# Mutating a nanobody against BamE

The target is BamE, a bacterial outer membrane protein assembly factor: MRFTTLCLALSAFVLLACGPPSKHDILSKAETITTKSELEAELGSPSERSKLGPIETWTYQAKDGEVTFLITGDVVRLQATD

The starting binder is a 123-residue nanobody: EVQLVESGGGVVQPGGSLRLSCAASGFTGSIFDMYWYRQAAGIERELIASITSDGSTDYVDSVKGRFTISRDNSENTMYLQMNSLRAEDTGLYYCAAIITWPRPGGYGFRIYWGQGTLVTVSS

Structure prediction before any mutation:
């Protein structure tokens, strides 16, 4: 209640505590994630997607840049910043 | 500048074989996963084979048992051995590679494409 309630009061769909997350926050949440569905459940929909067959990139906006994930099929293969 | 250069395409009769190569150069990072795509006239480019940086492979059903992807990491080169070729294998064959590089606070990656090599299977 005392740490997640503050974020909900700001009604940010994917935002935490008074603003968009940092790149560090996104990478920390994604650290143990290995599948596309886990990624979407934890981080929500990306702000940009590209897809060519089973190869996708998902880009999330952060207050200090962007985090991009390489996804092949259902597997998150890499995560990168900027 | 990063370049992926395909070679080995040509004209072959049904049942024949070809070996494609894709040589990567002009980068300062590392090659991660690599792919072969093909594009027949009038359809989207499709993935047909992939190979991970540690050598694991995957194929679409239409080429399994006939095509073999491999890579030589010391030469930054990927190969596609194509056997028992059929008319429906005709198309432009592209290589693609994920190249990674270190950055402050992590890694970057980018997908690069070759220009393609034409394979024509005709009787």
């Amino acid at each position: 209640m005392r740490f997640t309630t503050l974020c909900l009061a700001l009604s940010a769909f994917v935002l935490l505590a008074c603003g968009p997350p940092s790149k560090h926050d996104i990478l920390s949440k994604a650290e143990t994630i290995t599948t596309k569905s886990e990624l979407e459940a934890e981080l929500g929909s990306p702000s940009e997607r590209s897809k060519l067959g089973p190869i996708e990139t998902w880009t999330y906006q952060a207050k200090d840049g962007e985090v991009t994930f390489l996804i092949t099929g259902d597997v998150v293969r890499l995560q990168a910043t900027d | 500048e990063v370049q992926l250069v395909e070679s080995g395409g040509g004209v072959v009769q049904p049942g024949g074989s070809l070996r494609l190569s894709c040589a990567a150069s002009g980068f300062t990072g590392s090659i991660f996963d690599m792919y072969w795509y093909r594009q027949a006239a009038g359809i989207e480019r499709e993935l047909i084979a992939s190979i991970t940086s540690d050598g694991s492979t995957d194929y679409v059903d239409s080429v399994k048992g006939r095509f073999t992807i491999s890579r030589d990491n010391s030469e930054n080169t990927m190969y596609l051995q194509m056997n028992s070729l059929r008319a429906e294998d005709t198309g432009l064959y592209y290589c693609a590679a994920i190249i990674t590089w270190p950055r402050p606070g992590g890694y970057g990656f980018r997908i690069y494409w070759g220009q393609g090599t034409l394979v024509t299977v005709s009787s």

The site lies mostly on BamE's strands. It offers hydrophobic side chains at Leu52, Ile55, Leu70, Leu78 and Ala80, a positive charge at Arg77, and accessible backbone at Thr81. The nanobody's framework covers the Leu52 region, its CDR1 loop meets Ile55 and Arg77, and its CDR3 loop reaches across Leu70 to Thr81. Numbering is sequential along each chain, without an antibody scheme.

All structures and binding effects here are model predictions, and experiments might show otherwise. Each mutant is made from, and compared with, the best design so far, called the reference.

## 1. T52N and Y107F

The binder's Thr52 rests against target Arg77, while its Tyr107 forms a backbone-to-backbone hydrogen bond with target Thr81. Is the T52N, Y107F mutant predicted to be the better binder?

No, it is predicted to be comparable, and the reference stays. Asn52 only grazes Arg77, while Phe107 meets target Leu78 and keeps the backbone bond, which needs no side-chain hydroxyl.

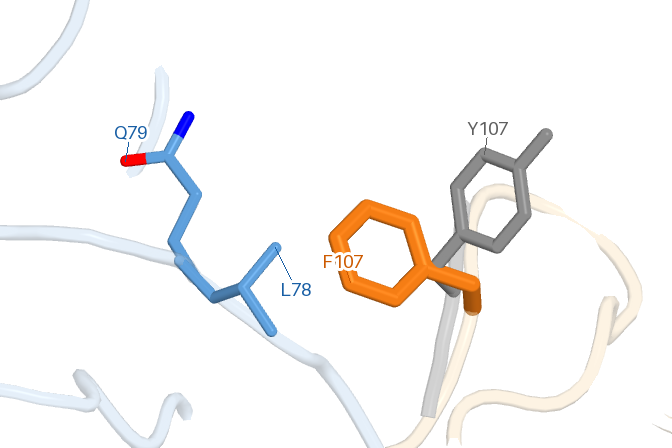
Y107F beside target Leu78 and Gln79, with the old side chain gray, the new one orange and target residues blue. Here and below, any dashes link polar atoms that lie close in one sampled model; the text follows the consensus of the predictions, so the two can differ.

## 2. G108N

Gly108 in CDR3 just brushes target Ala80. Is G108N expected to enhance affinity or reduce it?

It is expected to do neither, so it is not kept. Asn108 settles against Ala80, suggesting room for a modest side chain but little reward for one.

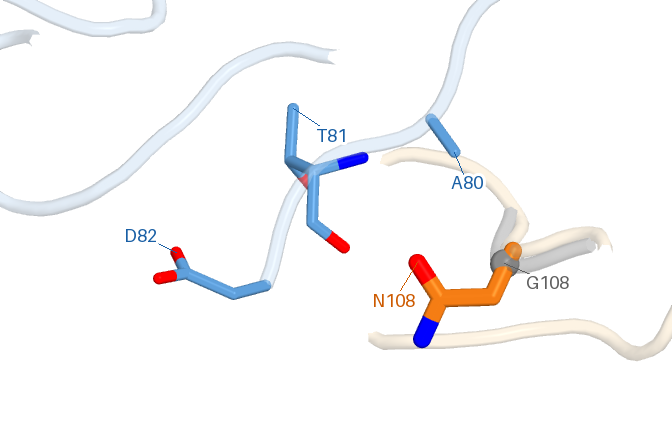
G108N near target Ala80, Thr81 and Asp82.

## 3. R103K

Arg103 in CDR3 hydrogen-bonds to the backbone of target Thr81. Would the R103K mutant outcompete the reference?

Plausibly not; they are modelled as evenly matched, and arginine stays. Lys103 keeps that bond, adds one to the backbone of target Asp82 and lies against that residue. Extra contacts need not improve a design.

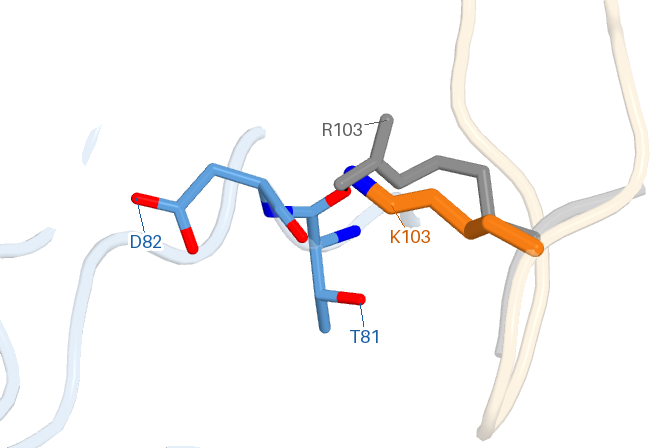
R103K with target Thr81 and Asp82.

## 4. I98W

Ile98 in CDR3 sits against target Leu70. Could I98W boost binding?

No, it is predicted to reduce binding greatly and is dropped. The mutant cannot be placed reliably on BamE, so its contacts are unknown. The indole ring may simply be too large.

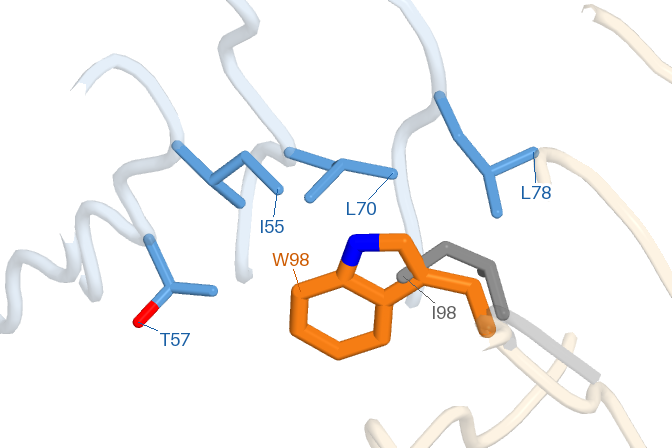
I98W among target Ile55, Thr57, Leu70 and Leu78.

## 5. Y35W, Y107M and F109V

The binder's Tyr35 touches target Ile55, and its Tyr107 pairs with the backbone of target Thr81. Its Phe109 covers a broad target patch: Thr57, Thr68, Phe69, Leu70, Leu78 and Ala80. What would you expect Y35W, Y107M and F109V to do to binding?

They probably weaken it severely: the computed complex is uncertain, and none is kept. Valine may be too short to cover the patch, though the three effects cannot be separated.

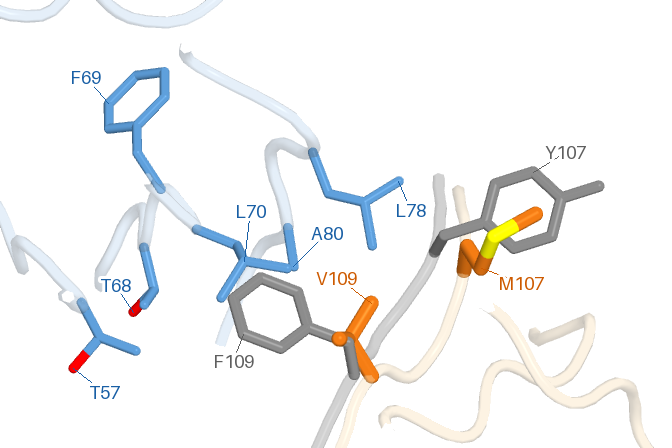
F109V and Y107M laid onto the reference's pose, by target Thr68, Leu70, Leu78 and Ala80.

## 6. D33R and R103L

Asp33 in CDR1 forms a salt bridge with target Arg77, and the binder's Arg103 bonds to the target backbone at Thr81. Is the D33R, R103L mutant predicted to bind better?

No, it is predicted to be far worse, with no dependable binding geometry, and the reference stands. Repulsion between Arg33 and Arg77 is a reasonable suspect, although leucine also cannot make Arg103's side-chain hydrogen bonds.

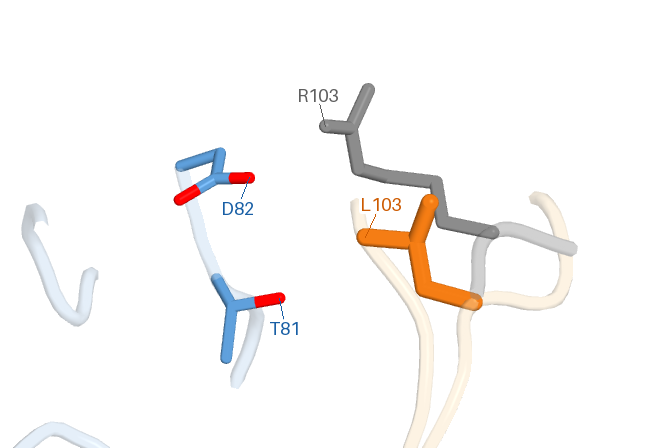
R103L laid onto the reference's pose, near target Thr81 and Asp82.

## 7. I98T

Return to the binder's Ile98 and its contact with target Leu70. Is I98T expected to raise affinity or lower it?

It is expected to raise it, and this mutant becomes the reference. Thr98 still meets Leu70, so the contacts do not explain the gain. Perhaps a smaller branched side chain fits more comfortably.

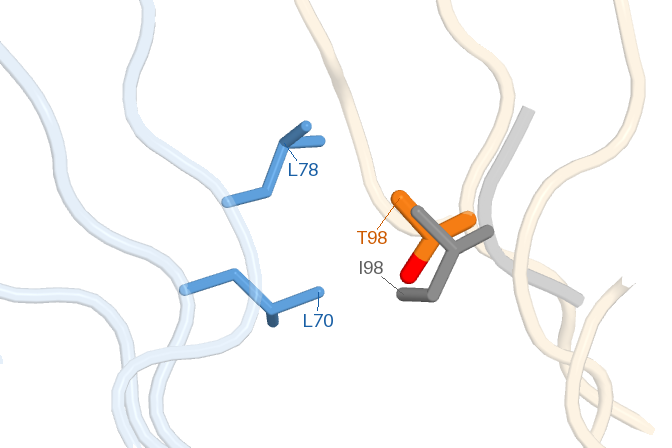
I98T beside target Leu70 and Leu78.

## 8. D33E, R103V and G106S

In the new reference, Asp33 pairs with target Arg77, Arg103 bonds to the backbone of target Thr81 and Asp82, and Gly106 skims Thr81. Would a mutant with D33E, R103V and G106S outcompete it?

Yes, the prediction is that it would, and all three carry forward. Glu33 keeps the salt bridge, Val103 loses the hydrogen bonds, and Ser106 lightly touches target Leu27 and Gln79 through Thr81. The binder's Thr98 also eases away from target Leu70. Glutamate's longer reach may help, but no single mutation can claim the gain.

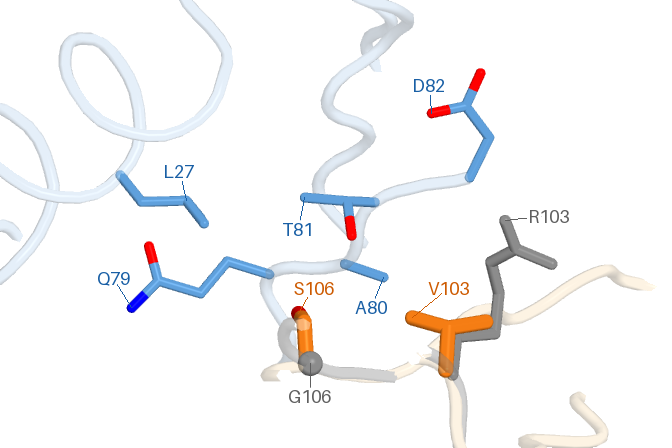
R103V and G106S with target Leu27 and Gln79 through Asp82.

## 9. E33R, S106G and I111M

The binder's Glu33 holds the salt bridge, Ser106 makes those light contacts, and Ile111 grazes target Ile55, Thr57 and Leu70. Could E33R, S106G and I111M improve binding?

No, predicted binding falls sharply, no trustworthy complex emerges, and the reference remains. Both mutants with Arg33 fare badly, consistent with repulsion from target Arg77, though neither tests it alone.

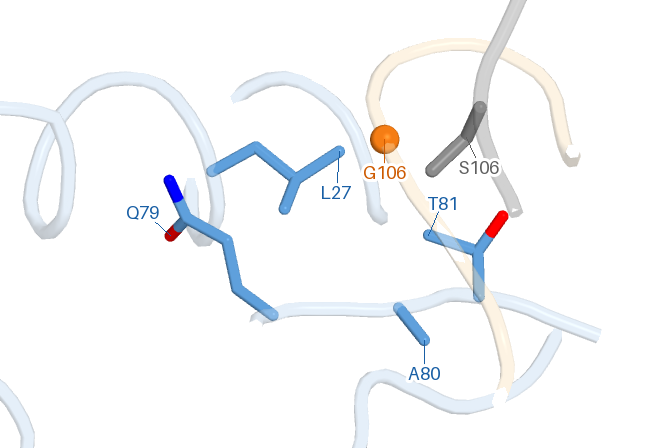
S106G laid onto the reference's pose, near target Leu27 and Gln79 through Thr81.

## 10. F32R

Phe32 in CDR1 lies against target Leu70, Arg77 and Leu78. What, if anything, should F32R do to binding strength?

It is predicted to weaken binding greatly, so phenylalanine stays. The mutant's placement is unresolved, but exchanging a nonpolar ring for a positive charge probably suits neither the leucines nor Arg77.

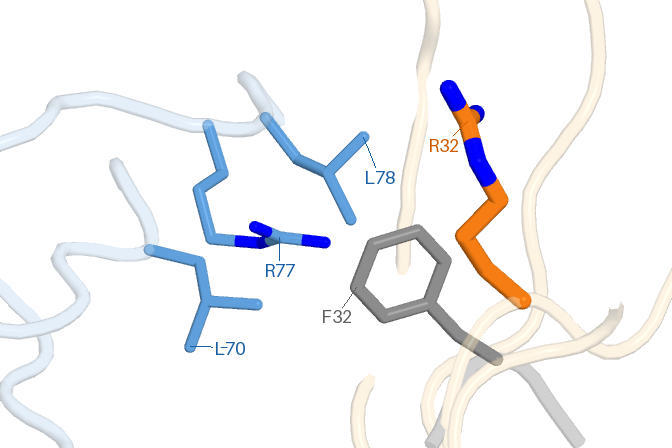
F32R facing target Leu70, Arg77 and Leu78.

## 11. E33D, T100F and F109Y

The binder's Glu33 pairs with target Arg77, its Thr100 scarcely reaches target Leu78, and its Phe109 covers the broad patch. Is the E33D, T100F, F109Y mutant predicted to be the stronger binder?

No, it is predicted to be much weaker, lacks a convincing docked arrangement, and is set aside. Aspartate made the salt bridge earlier, so suspicion falls more on bulk at 100 or a buried hydroxyl at 109.

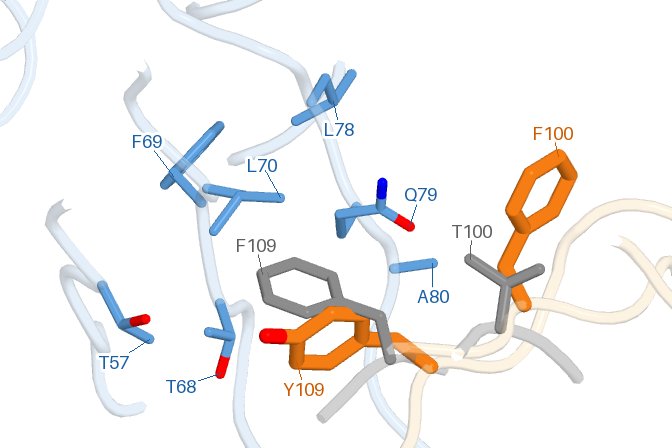
F109Y and T100F near target Thr68, Leu70, Leu78, Gln79 and Ala80.

## 12. T98I and F109Q

The binder's Thr98 lightly touches target Leu70 and Leu78, both of which its Phe109 covers. Are T98I and F109Q expected to enhance or reduce affinity?

They are expected to reduce it greatly, leaving the contacts uncertain, and neither is kept. T98I undoes an earlier gain, while glutamine's polar amide is probably a poor partner for leucines.

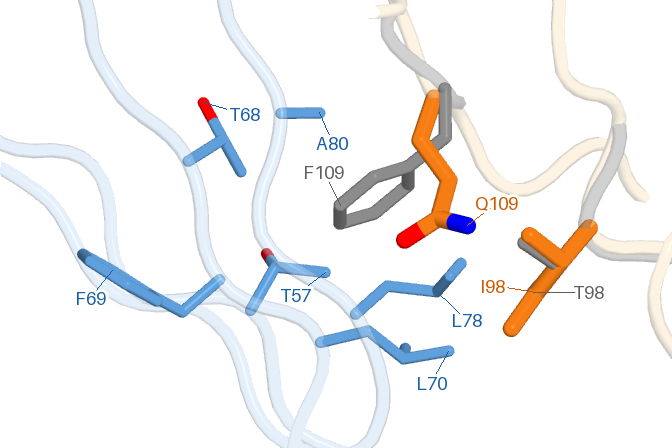
F109Q and T98I laid onto the reference's pose, by target Thr68, Leu70, Leu78 and Ala80.

## 13. G108V

The binder's Gly108 makes only glancing contact with target Ala80 and Thr81. Would the G108V mutant beat the reference to the target?

No, it is predicted to lose by a wide margin, and glycine stays. Val108 brushes the same residues plus target Asp82, which explains little. Since asparagine was tolerated in the starting design, the loop may need a backbone shape that glycine and asparagine adopt more readily than valine.

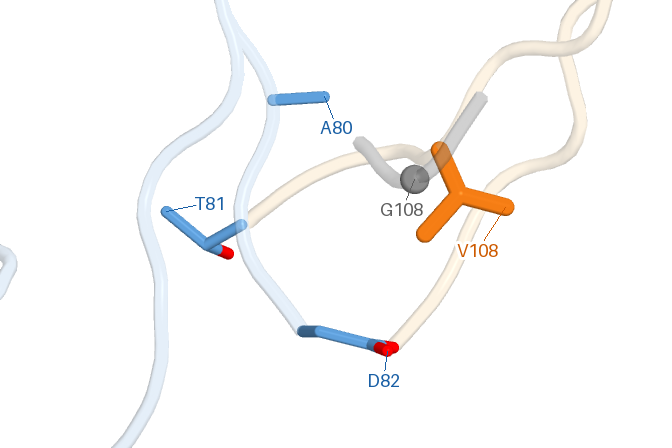
G108V beside target Ala80, Thr81 and Asp82.

## 14. T98F

The binder's Thr98 sits just within reach of target Leu70 and Leu78. Could T98F tighten binding?

No, modelled binding is far weaker, with no well-defined fit, and threonine stays. Both aromatic rings tried here fare badly and threonine beats isoleucine, which suggests limited space.

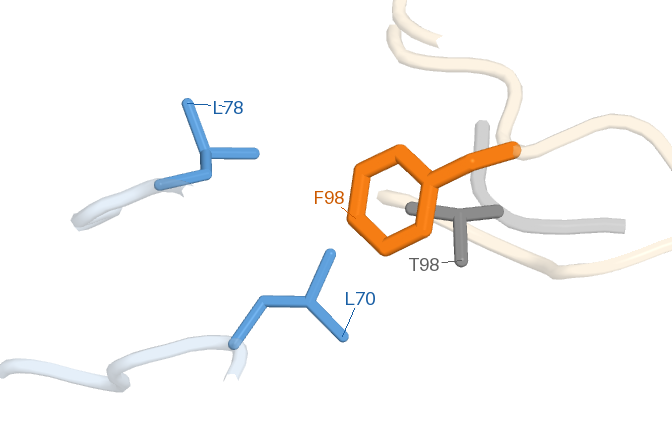
T98F next to target Leu70 and Leu78.

## 15. Y35N and G108F

The binder's Tyr35 leans on target Ile55, and its Gly108 skirts target Ala80 and Thr81. What would you expect from Y35N with G108F?

The prediction is much weaker binding and an uncertain orientation, so the reference holds. Asparagine may leave Ile55 uncovered, phenylalanine may distort CDR3, or both.

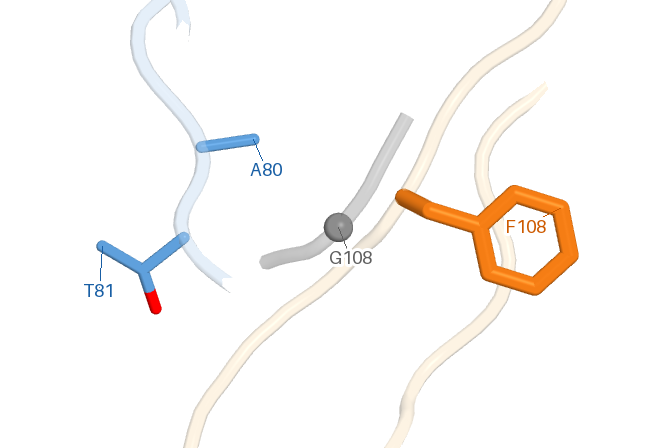
G108F near target Ala80 and Thr81.

## 16. S106G and F109M

The binder's Ser106 brushes target Leu27 and Gln79 through Thr81, while its Phe109 spans the broad patch. Is the S106G, F109M mutant predicted to be the better binder?

Yes, it is predicted to be better and becomes the reference. Gly106 only skims Thr81. Met109 contacts target Thr68, Leu70, Leu78 and Ala80, giving up Thr57 and Phe69. Its long, flexible, nonpolar chain may mould to the leucines, although the restored glycine could also contribute.

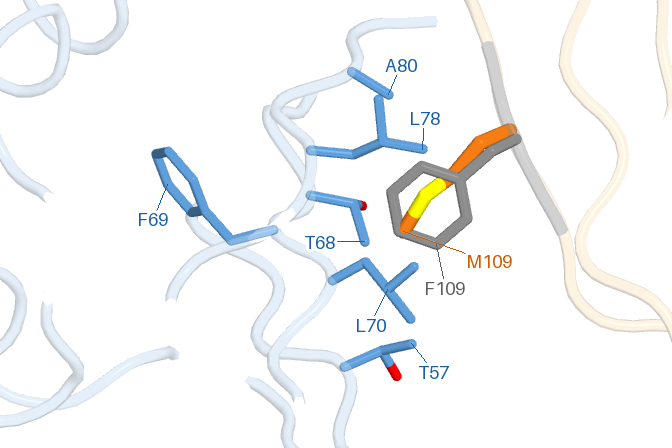
F109M over target Thr57, Thr68, Phe69, Leu70, Leu78 and Ala80.

## What BamE wants from a binder

Mutant 16 is the best design overall: EVQLVESGGGVVQPGGSLRLSCAASGFTGSIFEMYWYRQAAGIERELIASITSDGSTDYVDSVKGRFTISRDNSENTMYLQMNSLRAEDTGLYYCAATITWPVPGGYGMRIYWGQGTLVTVSS

It differs from the start by D33E, I98T, R103V and F109M and is predicted to bind far better, with moderate confidence in the modelled interface.

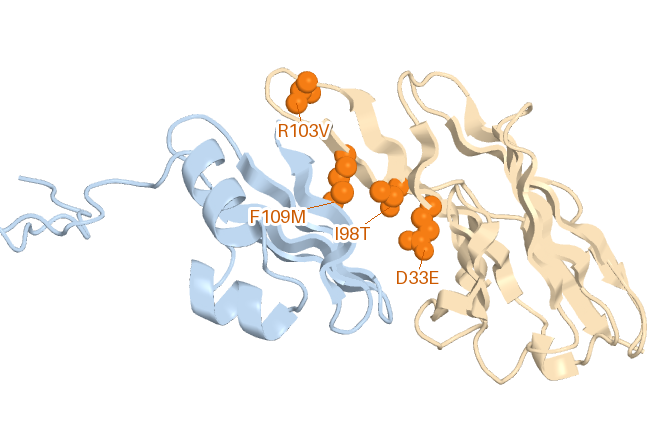
The final complex, with BamE pale blue, the nanobody pale orange and side chains that differ from the start as orange spheres.

The predictions favor nonpolar cover for target Leu70 and Leu78, supplied by the binder's Phe32 and Met109, and an acidic side chain at binder position 33 opposite target Arg77. In CDR3 they favor a small threonine at 98, back against Leu70 in the final complex, and glycine at 108, which joins Tyr107 in backbone hydrogen bonding to target Thr81. Position 103 seems not to need a charge, since valine there rests on target Asp82.

The binder's Tyr35, Tyr37, Arg45, Leu47 and Trp113 cover target Leu52, Pro54 and Ile55, though no mutant isolates their contributions.

The predictions most directly disfavor arginine at binder position 32, aromatic rings at 98 and valine at 108. Less certainly, because the evidence comes from combined mutations, they argue against a positive charge at 33, replacing Tyr35, bulky rings at 100 or 108, and short or polar side chains at 109.